# Mutating an antibody against a Bacillus MarR regulator

An aspartate on a helix of the target, a MarR family transcriptional regulator from Bacillus, meets backbone from two heavy-chain loops of the starting antibody Fv.

Target: MENKKSIEFLSDYSWKGKDREQIIQEMELEDYEQKYLDQAMQELVAEGKYTGYHLDRRILLLIDMHEDEDDFDEDDVVYIR

Starting Fv: VH: QVQLQESGPGLVKPSETLSLTCTVSGFSMKGAFWHWVRQAPGKGLEWLGVILSGGRKFYNTPFTSRLTISVDTSKNQFSLKLSSVTAADTAVYYCAREPEETISHWGQGTLVTVSS VL: EIVLTQSPDFQSVTPKEKVTITCRASQSVGENLHWYQQKPDQSPKLLIKHASQSVSGIPSRFSGSGSGTDFTLTINSLEAEDAATYYCQQVFSLPLTFGQGTKLEIK

Computed backbone of the complex, before any changes:
């Protein structure tokens, strides 16, 4: 249960020009979040959207669409950065 | 046809809890953000918070101690509870859907008056 | 929190004139800014997304421009049905915030 933290919106972060490993490190992505990262990046690159706000939102939407397939017990704590 | 419809008491006494439900039709609740926004009479729009169908939620900072947003996917509904209300909480409350980064679907709004 | 300041607060305008409304952000939001129209006793309606992108079903007389901190909504050749309050909204960071609104009235 150590993965209770919700994804935070990282509005000041730009991920354009960074590789996957840099994004994982800078955004502090949990293991389960990383499986949606490649899909989110591919979609957002096609849309020209390179802020952490967009990336966090897209990862959250992908998790939400597939939640039945992922059996994580997450803490849905909500705080504005 | 109404796709988002707010419901709940239009009059709430001070110190009590404001409780509203948004009933969603024509959309799955998966894959979208579900918002509550309010507007005090004669004033502008104020974002309260958002929830995803899996229960992840984000609240505007001033409301973190008083606001609860919840979702019931079996009923295609999401709800708002605001505790310890005062006259400052009198507003039109909107539920809204954000499918693609813009809030593009709004309920009609419901006026909630906080008065003794 | 990003504060959006609109100008003017009120404007009385003649049909067929060009109208401009400005929105200034307290910090850069890139192009992550939307415009909404709200007619009396109605819900807000999306007009312009991502600073300048058109929205399906919105008349072409509405356009948006800007990036960073300074944004403009333009109505080319105002029509009587455009009497409404207009809001900018930033979606760069939480909390999502709206400008205070600009009310347009018809002379």
């Amino acid at each position: 249960m150590e993965n209770k933290k919700s994804i935070e919106f990282l509005s000041d972060y730009s991920w354009k020009g960074k590789d996957r490993e840099q994004i994982i490190q800078e955004m502090e992505l949990e293991d389960y979040e990383q499986k949606y990262l490649d899909q989110a990046m591919q979609e957002l690159v096609a849309e020209g959207k390179y802020t952490g706000y967009h990336l966090d939102r897209r990862i959250l939407l992908l998790i939400d669409m597939h939640e039945d397939e992922d059996d994580f017990d997450e803490d849905d704590v909500v705080y504005i950065r | 046809q109404v796709q988002l419809q707010e419901s709940g008491p239009g009059l709430v006494k001070p110190s009590e809890t404001l409780s509203l439900t948004c009933t969603v039709s024509g959309f799955s609740m998966k894959g979208a953000f579900w918002h509550w926004v309010r507007q005090a009479p004669g004033k502008g729009l104020e974002w309260l918070g958002v929830i995803l169908s899996g229960g992840r939620k984000f609240y505007n900072t001033p409301f973190t101690s008083r606001l609860t947003i919840s979702v019931d996917t079996s009923k295609n509904q999401f709800s708002l509870k605001l505790s310890s209300v005062t006259a400052a909480d009198t507003a039109v409350y909107y539920c809204a859907r954000e499918p693609e980064e813009t809030i593009s679907h709004w309920g009609q709004g419901t006026l909630v008056t906080v008065s003794s | 929190e990003i504060v959006l300041t609109q100008s003017p607060d009120f404007q009385s305008v003649t049909p067929k004139e060009k109208v401009t409304i400005t929105c200034r952000a307290s910090q850069s939001v890139g192009e992550n800014l939307h415009w909404y129209q709200q007619k009396p006793d109605q819900s807000p309606k999306l007009l312009i997304k991502h600073a300048s992108q058109s929205v399906s079903g919105i008349p072409s007389r509405f356009s948006g421009s800007g990036s960073g901190t300074d944004f403009t909504l333009t109505i080319n050749s105002l029509e009587a049905e455009d009497a409404a309050t207009y809001y900018c909204q930033q979606v760069f960071s939480l909390p999502l915030t709206f400008g205070q609104g600009t009310k347009l009235e018809i002379k």

Every complex here is modelled, and every binding outcome is predicted rather than measured. Numbering is sequential along each chain. Antibody residues are marked VH or VL, and all others are the target's.

## Round 1

Q: How do VL valine 91 to leucine and VL phenylalanine 92 to glycine fare?

A: They are predicted to be tolerated, and the start remains the running best. In CDR-L3, VL Gly92 gives up packing against Ser11, while the VL Leu91 backbone hydrogen-bonds to Tyr53. The pose shifts and VH Arg56 meets Leu60, so gains may offset losses.

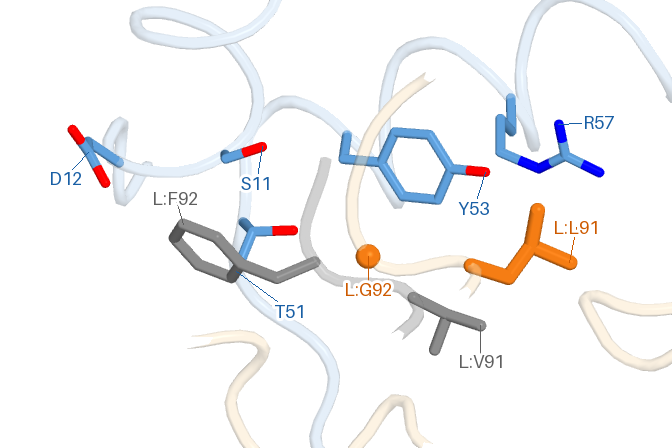
VL valine 91 to leucine and phenylalanine 92 to glycine (old gray, new orange), with target Ser11 and Tyr53 (blue). The close-ups each come from a single predicted structure, whose polar contacts are dashed; only those that persist from model to model count as bonds in the text.

## Round 2

Q: What follows from VH glycine 31 to phenylalanine, VH alanine 32 to tyrosine and VH lysine 57 to leucine?

A: Predicted affinity is much lower, and no reliable pose emerges. The VH Gly31 backbone originally hydrogen-bonds to Asp64, while the other two positions only graze the target. New rings in CDR-H1 may crowd the helix.

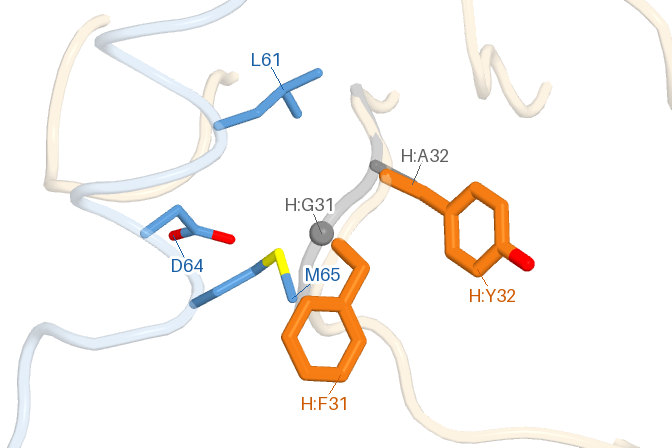
VH glycine 31 to phenylalanine and alanine 32 to tyrosine, overlaid on the earlier pose near Leu61 and Asp64.

## Round 3

Q: What about VH glycine 31 to leucine with VH glutamate 98 to glutamine?

A: The pair is predicted to be damaging and leaves the pose uncertain. VH Glu98, in CDR-H3, forms a salt bridge with Arg57 that neutral glutamine cannot reproduce, though leucine may share the blame.

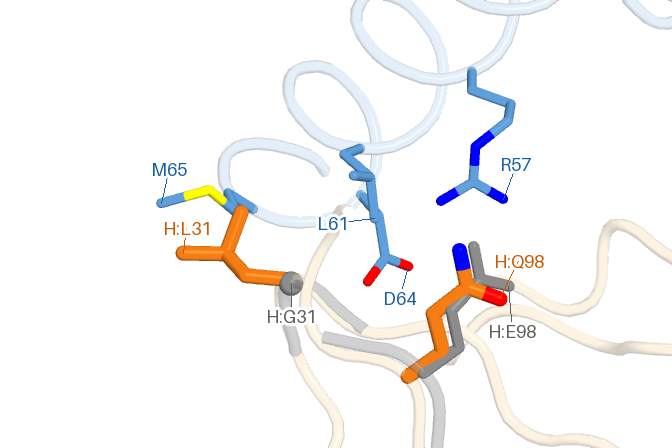
VH glycine 31 to leucine and glutamate 98 to glutamine, overlaid on the earlier pose near Arg57 and Asp64.

## Round 4

Q: How do VH glycine 31 to threonine and VL valine 91 to tyrosine perform?

A: Predicted affinity is far lower, without a dependable pose. Both add bulk, beside Asp64 and Tyr53 respectively, and either might obstruct the fit.

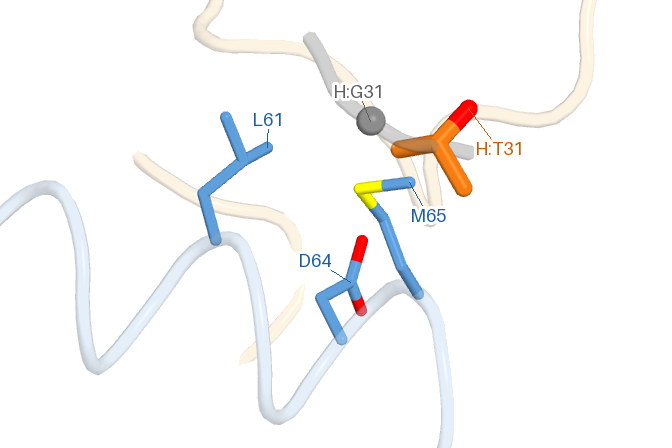
VH glycine 31 to threonine, with Leu61, Asp64 and Met65.

## Round 5

Q: What comes of VH glycine 54 to arginine and VL asparagine 32 to alanine?

A: Predicted affinity is lower. In CDR-H2, VH Arg54 swaps a backbone hydrogen bond to Asp64 for a salt bridge and lies against Phe72. VL Ala32 loses a faint His54 contact, and the pose shifts. The charge pair may not repay the disturbed geometry.

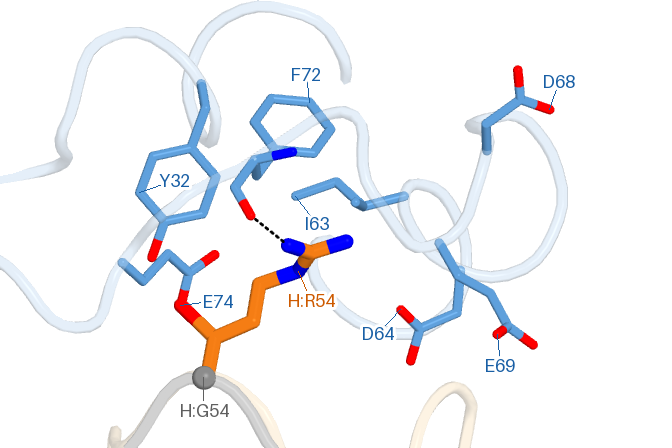
VH glycine 54 to arginine near Asp64 and Phe72, with the old binder overlaid on the new pose.

## Round 6

Q: What do VH glutamate 100 to arginine and VH glutamate 101 to aspartate do?

A: Predicted affinity is higher, making this the running best. VH Glu100 has no steady partner, whereas VH Arg100 hydrogen-bonds through its backbone to Arg57, despite nearing the positive Arg58. VH Asp101 keeps the Lys49 salt bridge but drops a hydrogen bond to His54. Elsewhere, VH Lys30 bonds to the Glu67 backbone and VH Leu52 leaves Leu61. Neither mutation can be credited alone.

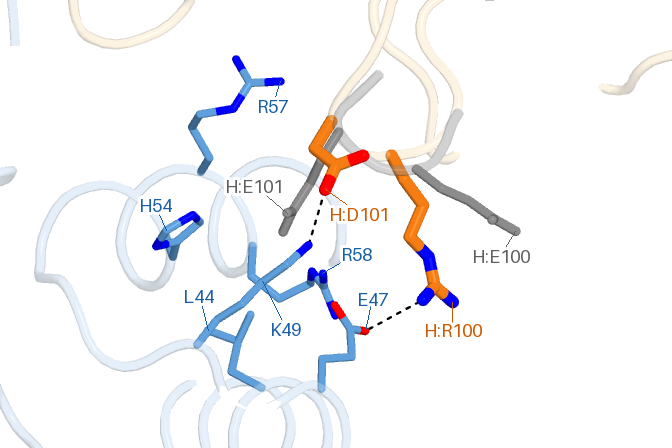
VH glutamate 100 to arginine and glutamate 101 to aspartate, with Lys49, Arg57 and Arg58.

## Round 7

Q: How do VH lysine 30 to leucine, VH glycine 31 to lysine and VH glycine 54 to valine fare?

A: They are predicted to be severely damaging, and the pose is unresolved. VH Lys30 normally contacts Met65 and Glu67. Both glycines offer backbone to Asp64, a close approach that side chains could hinder.

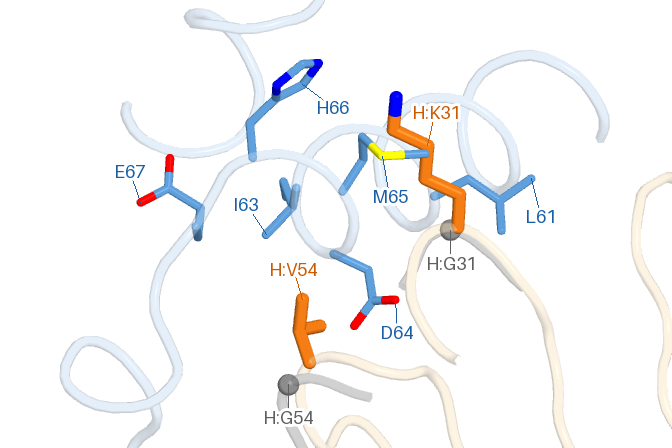
VH glycine 31 to lysine and glycine 54 to valine, overlaid on the earlier pose around Asp64.

## Round 8

Q: What does VH glutamate 98 to tyrosine do alone?

A: Predicted affinity is much lower, with no trustworthy pose. The likely cause is replacing Arg57's salt-bridge partner with a bulky, uncharged ring.

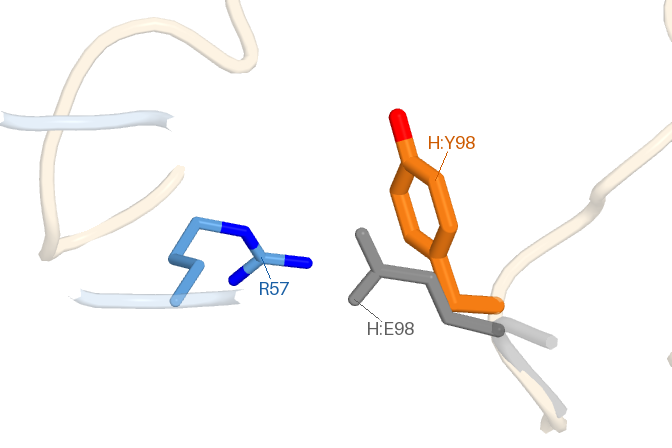
VH glutamate 98 to tyrosine, overlaid on the earlier pose beside Arg57.

## Round 9

Q: What about VH phenylalanine 33 to isoleucine, VH tyrosine 59 to proline and VH aspartate 101 to isoleucine?

A: The set is predicted to be highly damaging, and the antibody cannot be placed reliably. It removes both the ring against Arg57 and Leu61 and the charge facing Lys49. Proline might also distort CDR-H2 near Val78.

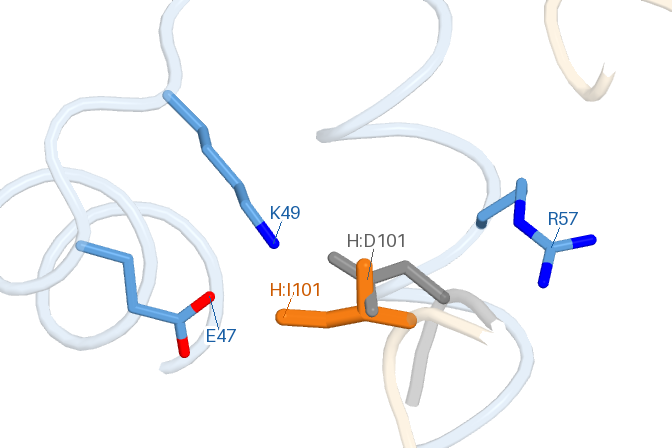
VH aspartate 101 to isoleucine, overlaid on the earlier pose near Lys49 and Arg57.

## Round 10

Q: How does VL valine 91 to isoleucine perform?

A: It is predicted to be advantageous and is carried forward. A backbone hydrogen bond to Tyr53 gives way to light contact with Tyr53 and Arg57, while VH Arg56 gains packing against Phe72. These contacts do not clearly explain the gain.

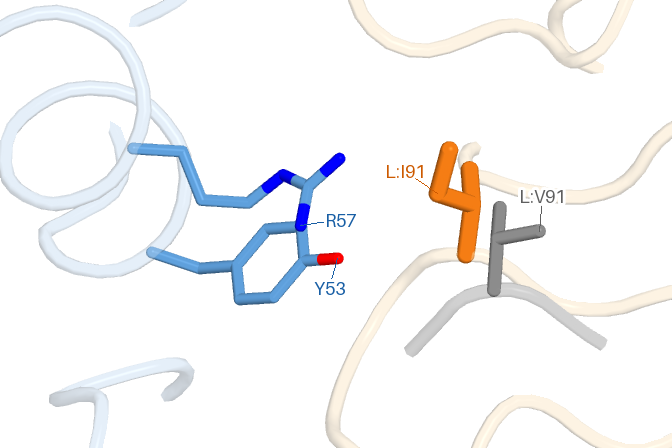
VL valine 91 to isoleucine, with Tyr53 and Arg57.

## Round 11

Q: What follows from VH phenylalanine 58 to isoleucine and VH aspartate 101 to histidine?

A: Predicted affinity is far lower. In the running best, VH Asp101 forms salt bridges with Lys49, Arg57 and Arg58, whereas histidine merely rests against His54 and Arg57. VH Ile58 keeps Val78 and Ile80 but loses Leu60. Both losses plausibly matter.

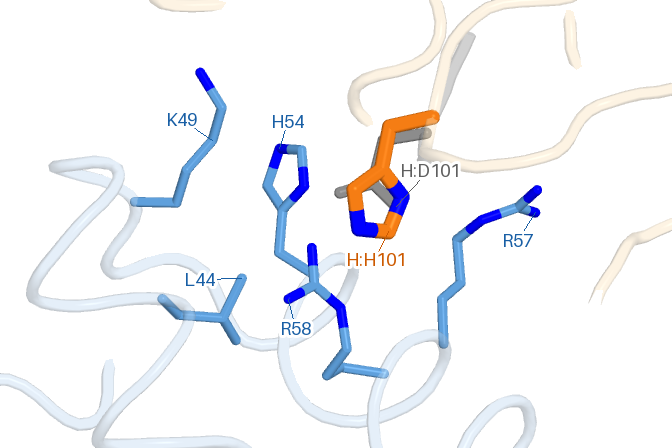
VH aspartate 101 to histidine, with Lys49, His54, Arg57 and Arg58.

## Round 12

Q: What does VL isoleucine 91 to leucine do?

A: Predicted affinity is about the same, and isoleucine stays. Both isomers only brush Tyr53 and Arg57, which may explain the similar results.

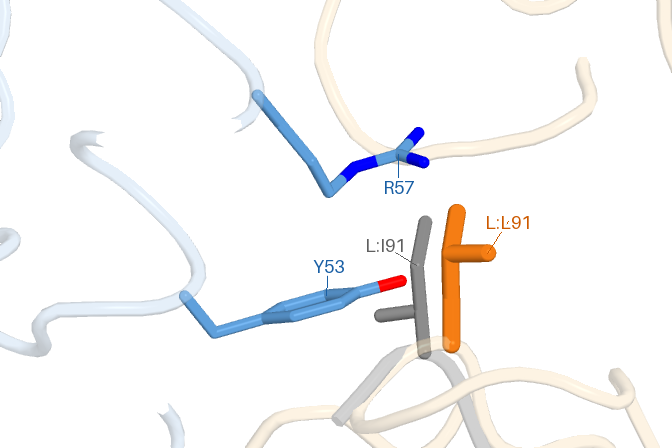
VL isoleucine 91 to leucine, with Tyr53 and Arg57.

## Round 13

Q: How do VH serine 104 to aspartate, VL phenylalanine 92 to lysine and VL leucine 94 to glutamine fare?

A: Together they are predicted to be advantageous and join the running best. VL Lys92 maintains contact with Ser11 and adds a salt bridge to Asp12. VL Gln94 trades Ile80 for Ile7 and Tyr53, hydrogen-bonding to the latter, and VL Asn32 and VL Ile91 gain His54 contacts. VH position 104 has no steady contact before or after, so the polar CDR-L3 pairings are a likely but unproven cause.

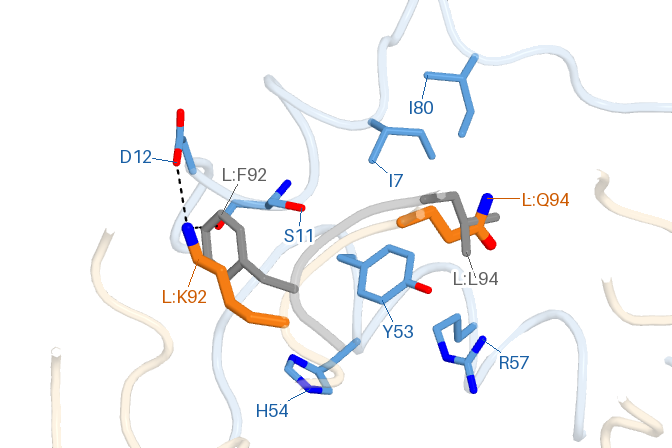
VL phenylalanine 92 to lysine and leucine 94 to glutamine, with Ile7, Ser11, Asp12 and Tyr53.

## Round 14

Q: What comes of VH lysine 57 to isoleucine, VH arginine 100 to tyrosine and VL glutamine 94 to leucine?

A: Predicted affinity is much lower, and the pose moves. VH Ile57 loses Val77 packing and hydrogen bonds to the Glu74 and Val78 backbones. VH Tyr100 forfeits a salt bridge with Glu43, and VL Leu94 the Tyr53 hydrogen bond. Hydrophobic side chains seem poor substitutes for this set of polar ones.

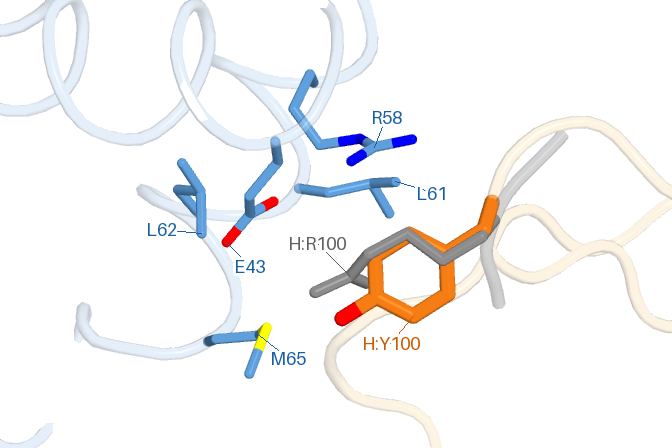
VH arginine 100 to tyrosine, with Glu43 and Arg58.

## Round 15

Q: What about VH phenylalanine 33 to asparagine?

A: This alone is predicted to be severely damaging, leaving no convincing pose. A small polar amide probably cannot replace a ring covering Leu61 and Arg57.

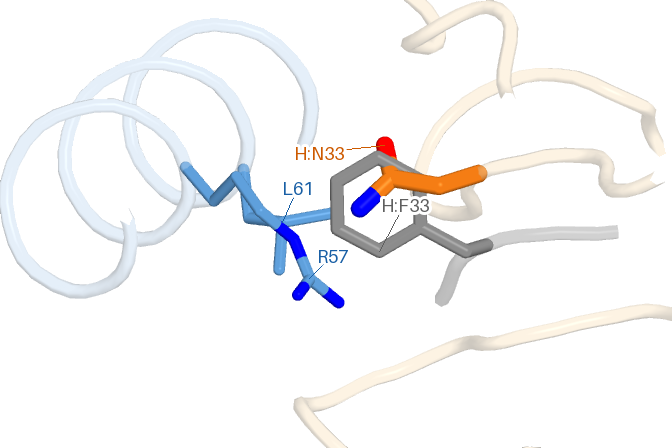
VH phenylalanine 33 to asparagine, with Arg57 and Leu61.

## Round 16

Q: How does VH glutamate 98 to tyrosine fare in the present running best?

A: Predicted affinity is again far lower. The Arg57 salt bridge disappears and tyrosine finds no steady partner. VH Lys57 and VH Thr64 also release the Val77–Tyr79 stretch, suggesting that the disruption spreads.

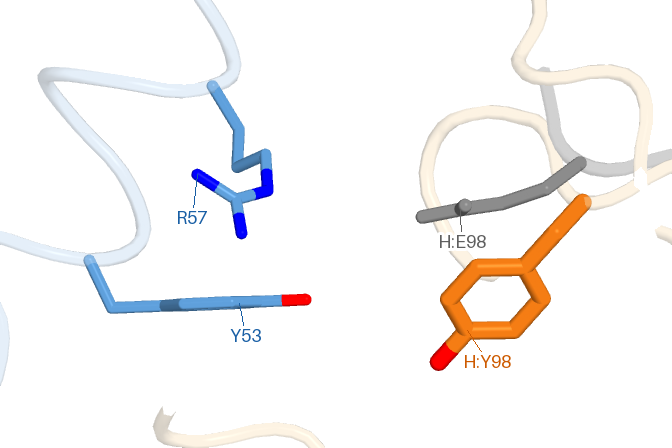
VH glutamate 98 to tyrosine, with Tyr53 and Arg57.

## Round 17

Q: What do VH lysine 57 to tyrosine, VH phenylalanine 58 to tyrosine and VL asparagine 32 to tryptophan do?

A: Predicted affinity is lower. Backbone pairing at VH position 57 slides from Val78 to Ile80, and VH Tyr58 leaves Leu60 and Val78 for Ile80 and Arg81. VL Trp32 lies against Lys49 and His54 but lacks asparagine's hydrogen bond. The rearranged contacts apparently fit less well.

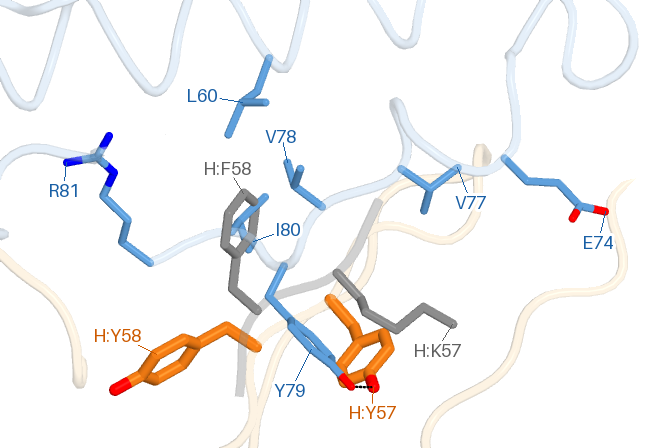
VH lysine 57 to tyrosine and phenylalanine 58 to tyrosine, with Leu60, Val78 and Ile80.

## What the target wants

The best design is that of round 13, which retains the mutations of rounds 6 and 10. Its modelled interface is confident, and its predicted affinity is far higher than the start's.

Final Fv: VH: QVQLQESGPGLVKPSETLSLTCTVSGFSMKGAFWHWVRQAPGKGLEWLGVILSGGRKFYNTPFTSRLTISVDTSKNQFSLKLSSVTAADTAVYYCAREPRDTIDHWGQGTLVTVSS VL: EIVLTQSPDFQSVTPKEKVTITCRASQSVGENLHWYQQKPDQSPKLLIKHASQSVSGIPSRFSGSGSGTDFTLTINSLEAEDAATYYCQQIKSQPLTFGQGTKLEIK

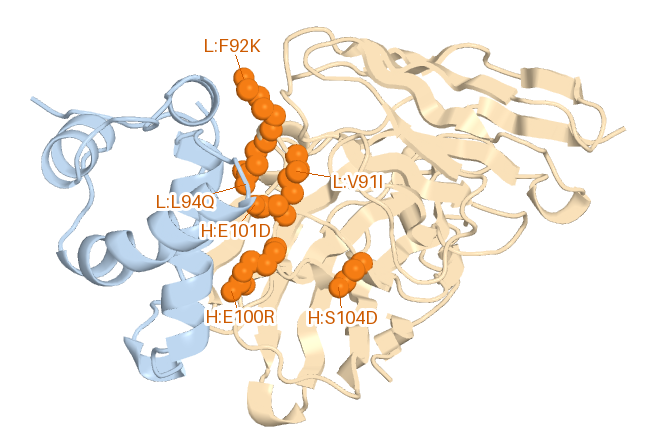
The final complex, with the target pale blue, the binder pale orange and mutated side chains as orange spheres.

The predictions favor acidic side chains facing the target's basic patch: VH Glu98 for Arg57, and VH Asp101 for Lys49, Arg57 and Arg58. They favor aromatic packing by VH Phe33 against Arg57 and Leu61 and, less certainly, by VH Phe58 against Leu60. Around Asp64, they support keeping VH Gly31, VH Ser53 and VH Gly54 for backbone hydrogen bonds.

Further out, the favored combination pairs VH Arg100 with Glu43, VH Lys57 with the Glu74–Val78 loop, VL Lys92 with Asp12, VL Gln94 with Tyr53 and VL Asn32 with His54. Isoleucine or leucine suits VL position 91.

The clearest predicted liabilities are tyrosine at VH position 98 and asparagine at VH position 33. Enlarging the glycines near Asp64 or trading polar partners for hydrophobic bulk is also disfavored, though that evidence comes from combined mutations.